# Shaping a nanobody against an Anaplasma DUF3168 protein

The target is a DUF3168 domain-containing protein from Anaplasma, possibly just one domain of it. The site is mostly helical and mixes leucines with charged side chains.

Target sequence: MSIADLYALALERLRSDHNVRNLVSSVYEQAPTVASVPYANLHIRNSEDITTFDRAACKVHMTCYIFSYSIIETIEIIKHAKNVLQRLLQELELTFIGRGYRVVQKGETFQSALSFEVLIDDSPKIRE

Starting nanobody: EVQLVESGGGLVQAGGSLRLSCVASGITIGNNLMAWYRQPPGNERDWVATILNDVILYADSVKGRFTVSRDNAKNTLYLQMNSLEPEDTATYYCWDSSNKIWGQGTLVTVSS

Modelled complex:
Amino acid sequence: MSIADLYALALERLRSDHNVRNLVSSVYEQAPTVASVPYANLHIRNSEDITTFDRAACKVHMTCYIFSYSIIETIEIIKHAKNVLQRLLQELELTFIGRGYRVVQKGETFQSALSFEVLIDDSPKIRE
Amino acid sequence: EVQLVESGGGLVQAGGSLRLSCVASGITIGNNLMAWYRQPPGNERDWVATILNDVILYADSVKGRFTVSRDNAKNTLYLQMNSLEPEDTATYYCWDSSNKIWGQGTLVTVSS
């Protein structure tokens, strides 16, 4: 599975989840200049090649950013987003590594970052 | 004009089967991320299945009974529904995530 496929599947699953959908206006790739708070962004921060002699693998660092007017609401959104992503990765038989979250207040909004890592075992012989 | 049109819905007895089609026009579905959703009468829309390239994911409630496929030559997404239960009664919608469009829906009614 490619990193792009993982991102697309994660984005769609977050958008479709009942609990997340009830708490945020949208989950974006790139939030518009004027986005309705609360909302979330899903970003790929980087990828790390962990390929060994006999198998291709990478570790993908992802962050779900959450913007909200309420710290309690932010924590609730983080909880549901984490559960959704854990379930998706379980279904894909991929490893989810939680890295926690941080919250920063910027004006009237709380900006949160839920960080996690995904291990993708990609065969070295796959061309397409 | 970009459009998704579902068909194949109808009335079926419990234990029966139906095959839904979602025909796209104005776009090529190719390997787009596409999904099936359903909205039971008086309830919220629920996720049913997703397809992207060769990855297909199913909701637990339909796993093993429903099969998603697509035919790029016909620009069509399919949902094969077997062993239908009354709880499967809903309007079924096709979704193209790449173009952010919904179909009009097709009603499936499963009688006991």
């Amino acid at each position: 599975m490619s990193i792009a496929d993982l991102y697309a599947l994660a984005l769609e699953r977050l958008r479709s989840d009942h609990n997340v959908r009830n708490l945020v206006s949208s989950v974006y790739e790139q939030a518009p200049t004027v986005a309705s708070v609360p909302y979330a962004n899903l970003h790929i921060r980087n990828s790390e090649d962990i390929t060994t002699f006999d198998r291709a693998a990478c570790k993908v660092h992802m962050t779900c950013y959450i913007f909200s007017y309420s710290i309690i609401e932010t924590i609730e959104i983080i909880k549901h987003a984490k559960n959704v992503l854990q379930r998706l990765l379980q279904e894909l038989e991929l490893t989810f590594i939680g890295r926690g979250y941080r919250v920063v207040q910027k004006g009237e909004t709380f900006q949160s970052a839920l960080s996690f890592e995904v291990l993708i075992d990609d065969s070295p012989k796959i061309r397409e | 004009e970009v459009q998704l049109v579902e068909s194949g819905g109808g009335l079926v007895q419990a234990g029966g089967s139906l095959r839904l089609s979602c025909v796209a026009s104005g776009i090529t579905i190719g390997n787009n991320l596409m999904a099936w959703y359903r909205q039971p009468p008086g309830n919220e829309r629920d996720w049913v299945a997703t397809i992207l390239n060769d990855v297909i994911l199913y909701a637990d409630s339909v796993k093993g009974r429903f099969t998603v496929s697509r035919d790029n030559a016909k620009n069509t997404l399919y949902l094969q529904m077997n062993s239908l239960e009354p709880e499967d009664t809903a309007t079924y919608y096709c979704w193209d995530s790449s173009n952010k469009i919904w179909g009009q829906g097709t009603l499936v009614t499963v009688s006991s």

Numbering runs sequentially along each chain, not by an antibody scheme. All structures and binding effects here are computed rather than measured, and they may be mistaken.

At the start, binder Y37, W95 and S97 hydrogen-bond to target E12, while binder L33 and L52 rest against target L9. The nanobody's framework also reaches target R13, S16, H18, R21 and R87. Each variant makes its swaps in the incumbent, the best binder so far, and is compared with it.

## The CDR1 and CDR2 leucines

How is the L52->I + L57->I variant predicted to bind compared with the incumbent? In CDR2, binder L52 packs against target D5 and L9, while binder L57 grazes target L9, R13, L88, E91 and L92.

Prediction: It is expected to bind far more weakly. No reliable pose emerges. Isoleucine is as greasy as leucine but branches nearer the backbone, so shape may matter at one or both positions.

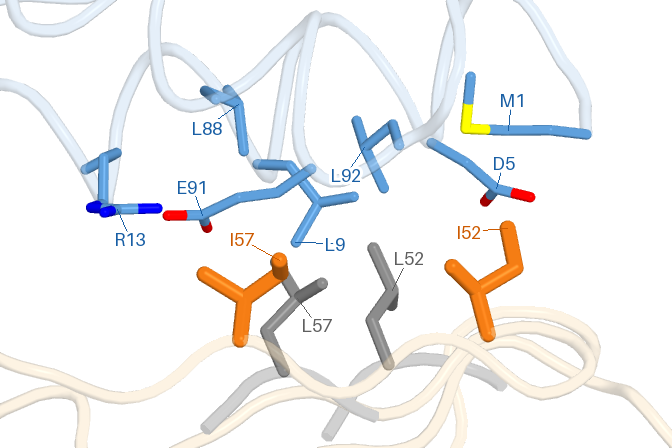
L52->I and L57->I near target D5, L9 and L92, with old side chains gray, new ones orange and target residues blue. Here and below, any dashes link polar atoms that lie close in one sampled model; some don't hold up in repeat predictions, and the text doesn't count them.

Does L33->W + L52->I reduce binding? Binder L33, in CDR1, lies against target A8, L9 and E12, beside binder L52 on target D5 and L9.

Prediction: Yes, it reduces it sharply. The binder cannot be placed with confidence. Tryptophan may crowd the helix, but L52->I appears in both losses and could be responsible.

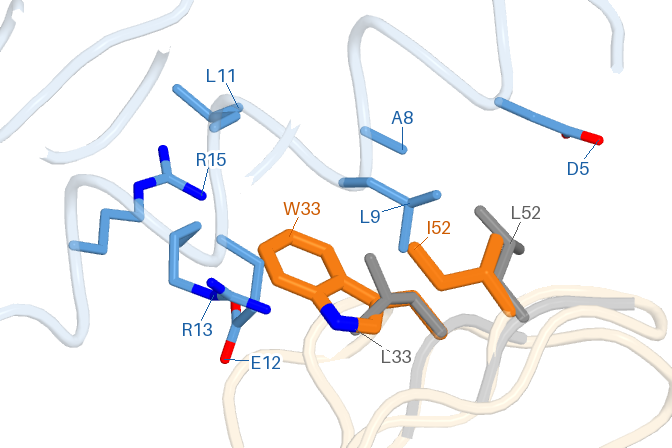
L33->W and L52->I overlaid on the incumbent's pose, with target D5, A8, L9 and E12.

Does binding rise after L33->S + L57->A? Binder L33 covers target A8, L9 and E12, and binder L57 skims the patch around target L88 and L92.

Prediction: No, it falls steeply. No dependable arrangement is found. Both swaps shorten a leucine, probably removing nonpolar surface that the interface uses.

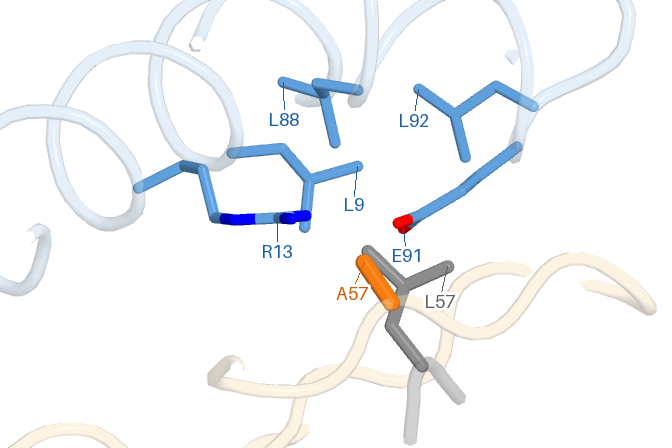
L57->A beside target L9, R13, L88, E91 and L92.

Which is predicted to bind more tightly, the L52->A + V55->I variant or the incumbent? Binder L52 sits on target D5 and L9, and its CDR2 neighbour V55 brushes target L9 and L92.

Prediction: The incumbent, by a wide margin. The variant's placement is uncertain. Alanine may leave a gap over target L9 that a slightly larger residue nearby cannot fill.

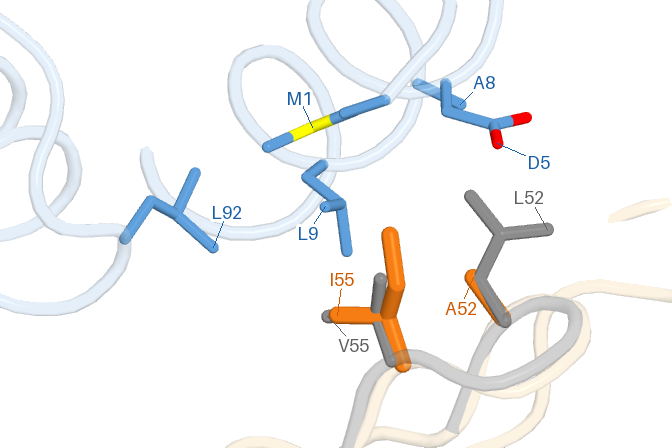
L52->A and V55->I overlaid on the incumbent's pose, with target D5, L9 and L92.

## Around target E12 and L9

Does L57->N + S97->T improve or worsen binding? Binder L57 lightly meets target L9, L88 and L92, among others, while binder S97, in CDR3, hydrogen-bonds to target E12.

Prediction: It worsens it greatly. There is no trustworthy pose to inspect. A polar amide may suit the target's leucines poorly, or threonine's extra methyl may disturb the hydrogen bond.

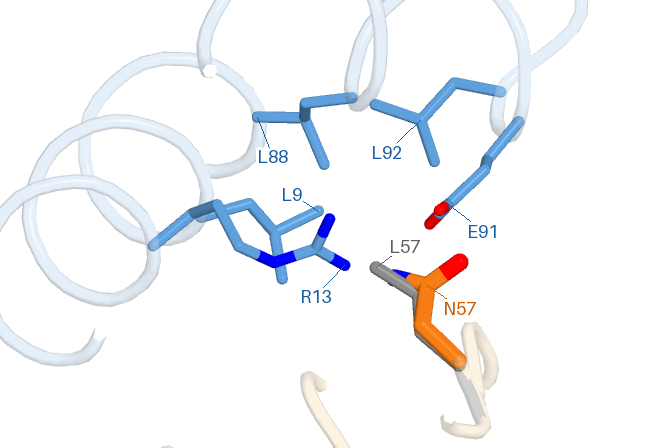
L57->N overlaid on the incumbent's pose, with target L9, L88 and L92.

Is N32->K + S97->Y enhancing, neutral or detrimental for computed affinity? Binder N32, in CDR1, has no lasting target contact, and binder S97 bonds to target E12.

Prediction: Neutral, so the incumbent stays. Binder K32 remains free, and binder Y97 packs against target A8. Target E12 loses its contacts with binder L33, W95 and position 97 but gains a hydrogen bond from binder T50, while binder K100 forms a salt bridge with target E29. These gains and losses plausibly cancel.

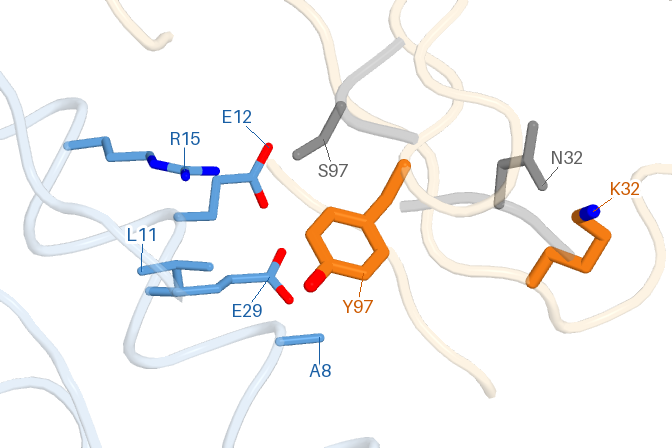
N32->K and S97->Y with target A8, E12, R15 and E29.

How is the G30->S + T50->N variant predicted to bind relative to the incumbent? Binder G30, in CDR1, makes no persistent contact, and binder T50, in CDR2, just reaches target L9.

Prediction: It is expected to bind more tightly and becomes the incumbent. Binder S30 stays off the target, binder N50 only grazes target L9, and binder L33 loses its packing on that leucine. The contacts do not explain the gain.

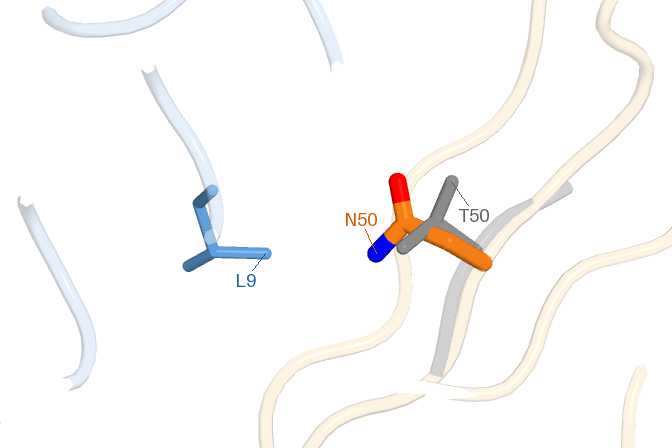
T50->N beside target L9.

Does A35->T + S97->I reduce binding? Binder A35, in CDR1, lightly touches target E12, the hydrogen-bond partner of binder S97.

Prediction: Yes, it reduces it heavily. No convincing complex results. Isoleucine's side chain cannot hydrogen-bond, and two branched residues may crowd the glutamate, though their effects cannot be separated.

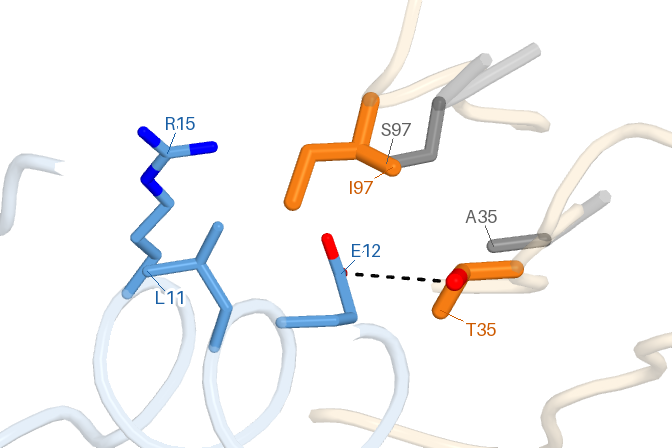
A35->T and S97->I with target L11, E12 and R15.

## CDR2 and its neighbours across the helices

Does binding rise after L57->F + S97->Y? In this incumbent, binder L57 packs against target L92, and binder S97 still bonds to target E12.

Prediction: No, it falls a long way. The pose is unresolved. Since S97->Y is tolerated in an earlier pairing, suspicion falls on the rigid phenylalanine ring, although the background differs.

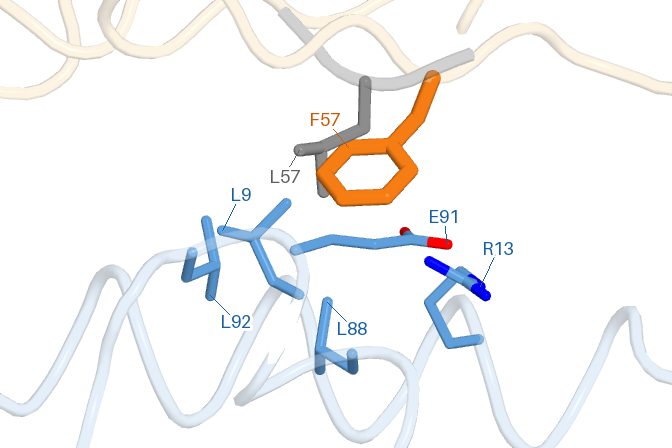
L57->F among target L9, R13, L88, E91 and L92.

Which is expected to bind more tightly, the D54->K + V55->T variant or the incumbent? In CDR2, binder D54 has no stable target partner, and binder V55 brushes target L9 and L92.

Prediction: The variant, and both swaps carry forward. Binder K54 also lacks a partner, while binder T55 lightly touches target M1, L9 and L92. Reversing a negative charge may suit a loop facing target D5, but no direct contact establishes this.

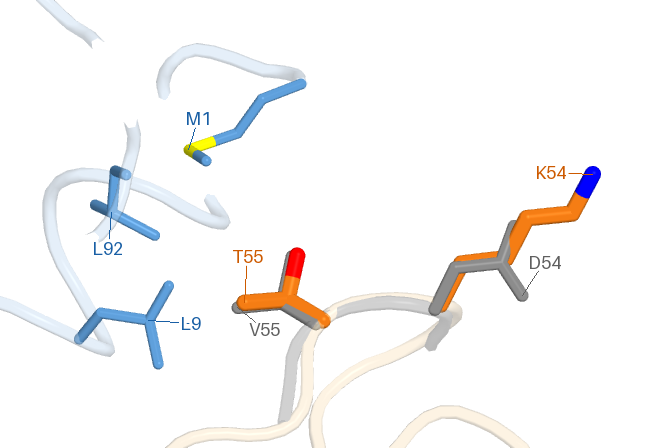
D54->K and V55->T with target M1, L9 and L92.

Does A35->V + L57->K improve or worsen binding? Binder A35 just reaches target E12, and binder L57 leans on target L92.

Prediction: It worsens it severely. The binder finds no clear placement. Lysine may be costly to bury against a leucine, but this pair alone cannot assign the blame.

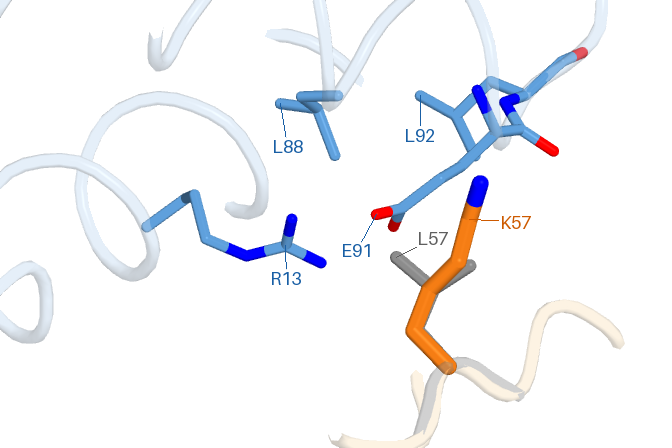
L57->K overlaid on the incumbent's pose, with target R13, L88, E91 and L92.

Is L57->I + S97->K enhancing, neutral or detrimental? Binder L57 rests on target L92, and binder S97 offers its hydroxyl to target E12.

Prediction: Strongly detrimental. The nanobody adopts a different pose, with binder I57 against target D5 and L9 and binder K97 grazing target E91. The lysine makes no salt bridge with target E12, suggesting that one or both new side chains fit the original arrangement poorly.

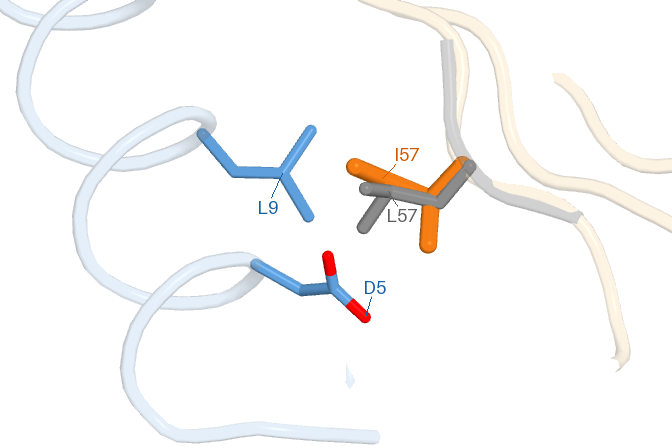
L57->I with target D5 and L9, the incumbent overlaid on the variant's pose.

How is the L52->K + S97->Y variant predicted to bind compared with the incumbent? Binder L52 covers target D5 and L9, while binder S97 bonds to target E12.

Prediction: Its modelled binding is much weaker. No pose is dependable. Lysine could in principle pair with target D5, but losing leucine's fit over target L9 may cost more, consistent with the other losses involving this position.

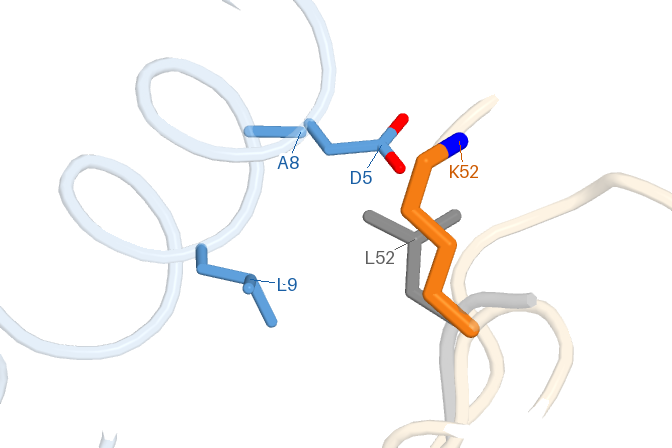
L52->K overlaid on the incumbent's pose, with target D5, A8 and L9.

## The centre and rim of the site

Does A35->R + N50->V reduce binding? Binder A35 makes glancing contact with target E12, as binder N50 does with target L9 and R13.

Prediction: Yes, it reduces it drastically. The complex is left undefined. Arginine complements glutamate in charge but may be too long for this space, and valine also removes a polar amide.

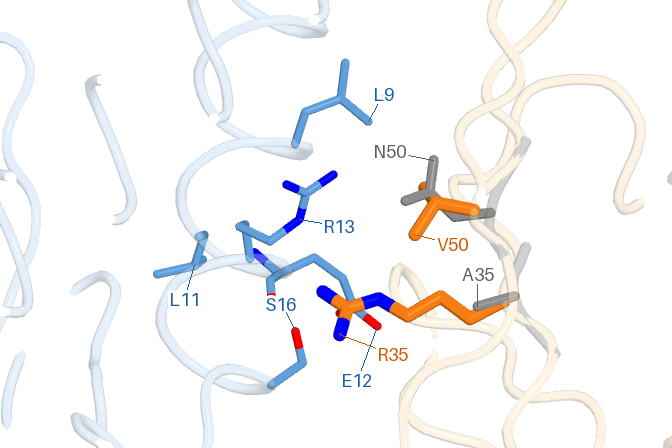
A35->R and N50->V overlaid on the incumbent's pose, with target L9, E12 and R13.

Does binding rise after A35->V + I56->K? Binder A35 scarcely reaches target E12, and binder I56, in CDR2, has no regular target contact.

Prediction: Yes, it rises, and this variant becomes the incumbent. Binder V35 now packs against target E12, while binder K56 stays free. Valine may fill a small gap, though lysine could contribute too. Because A35->V + L57->K loses on the same background, L57->K looks the likelier cause of that loss.

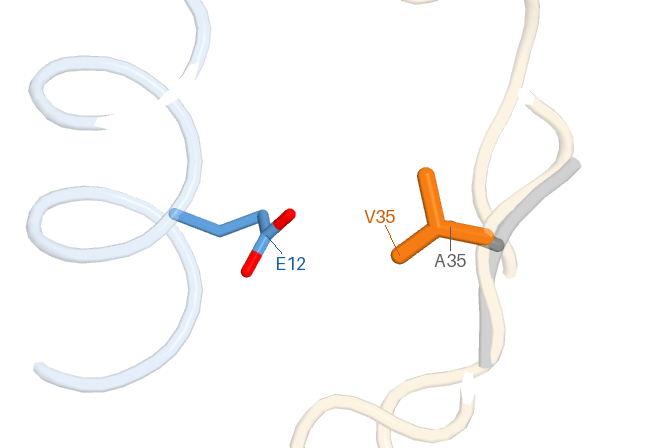
A35->V beside target E12.

Which is predicted to bind more tightly, the K54->A + K100->W variant or the incumbent? Binder K54 has no consistent contact, and binder K100, in CDR3, sits near the similarly charged target R15.

Prediction: The incumbent, by far. The variant has no credible pose. Any relief of repulsion may be outweighed by tryptophan's bulk or by the loss of two positive charges.

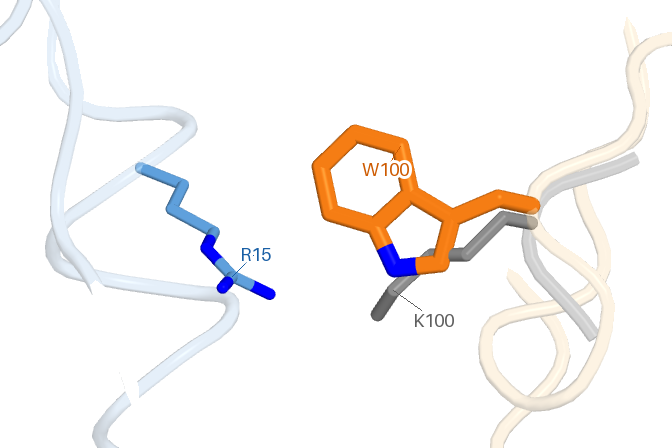
K100->W overlaid on the incumbent's pose, with target R15.

Does N53->W + K100->R improve or worsen binding? Binder N53, in CDR2, hydrogen-bonds to target D5, and binder K100 lies close to target R15.

Prediction: It worsens it greatly. Binder W53 keeps a hydrogen bond to target D5 and adds packing against target K125, while binder R100 still faces the like charge of target R15. These contacts do not account for so large a drop.

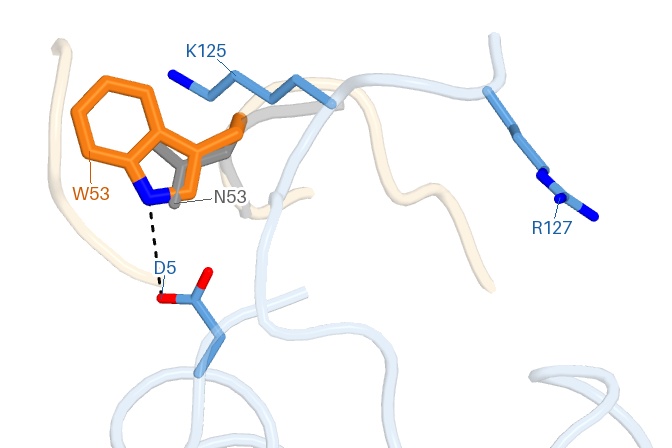
N53->W with target D5, K125 and R127.

## The whole interface

The best design carries G30->S + A35->V + T50->N + D54->K + V55->T + I56->K. It is predicted to bind far better than the start, with moderate confidence in its modelled interface.

Final nanobody: EVQLVESGGGLVQAGGSLRLSCVASGITISNNLMVWYRQPPGNERDWVANILNKTKLYADSVKGRFTVSRDNAKNTLYLQMNSLEPEDTATYYCWDSSNKIWGQGTLVTVSS

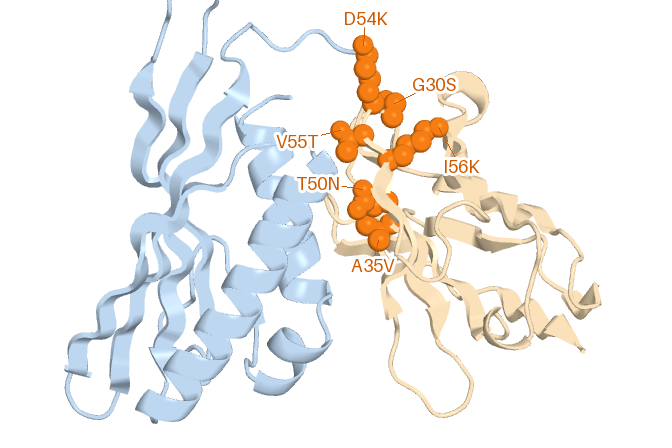
The final complex, with the target pale blue, the binder pale orange and side chains that differ from the start as orange spheres.

The predictions favor surrounding target E12 with neutral hydrogen-bond donors, here binder Y37, W95 and S97, beside a compact nonpolar residue such as binder V35. They also favor leucines at binder positions 33, 52 and 57, covering target A8, L9 and L92. Every variant that replaces one of these leucines fares far worse, even with isoleucine, although each also carries a second swap.

Around this core, the best design keeps binder N53 bonded to target D5. Its framework, untested by swaps, supplies acidic E44 and D46 for target H18, the R45 backbone for target R21, aromatic W47 for target R13 and S16, and D60 for a salt bridge with target R87.

The predicted gains come in pairs that put small polar residues at binder positions 30, 50 and 55, lysines at 54 and 56, and valine at 35, all places with little or no previous contact. The predictions lean against reshaping the leucines, placing long positive side chains beside target E12 for charge alone, and adding tryptophan at binder positions 33, 53 or 100.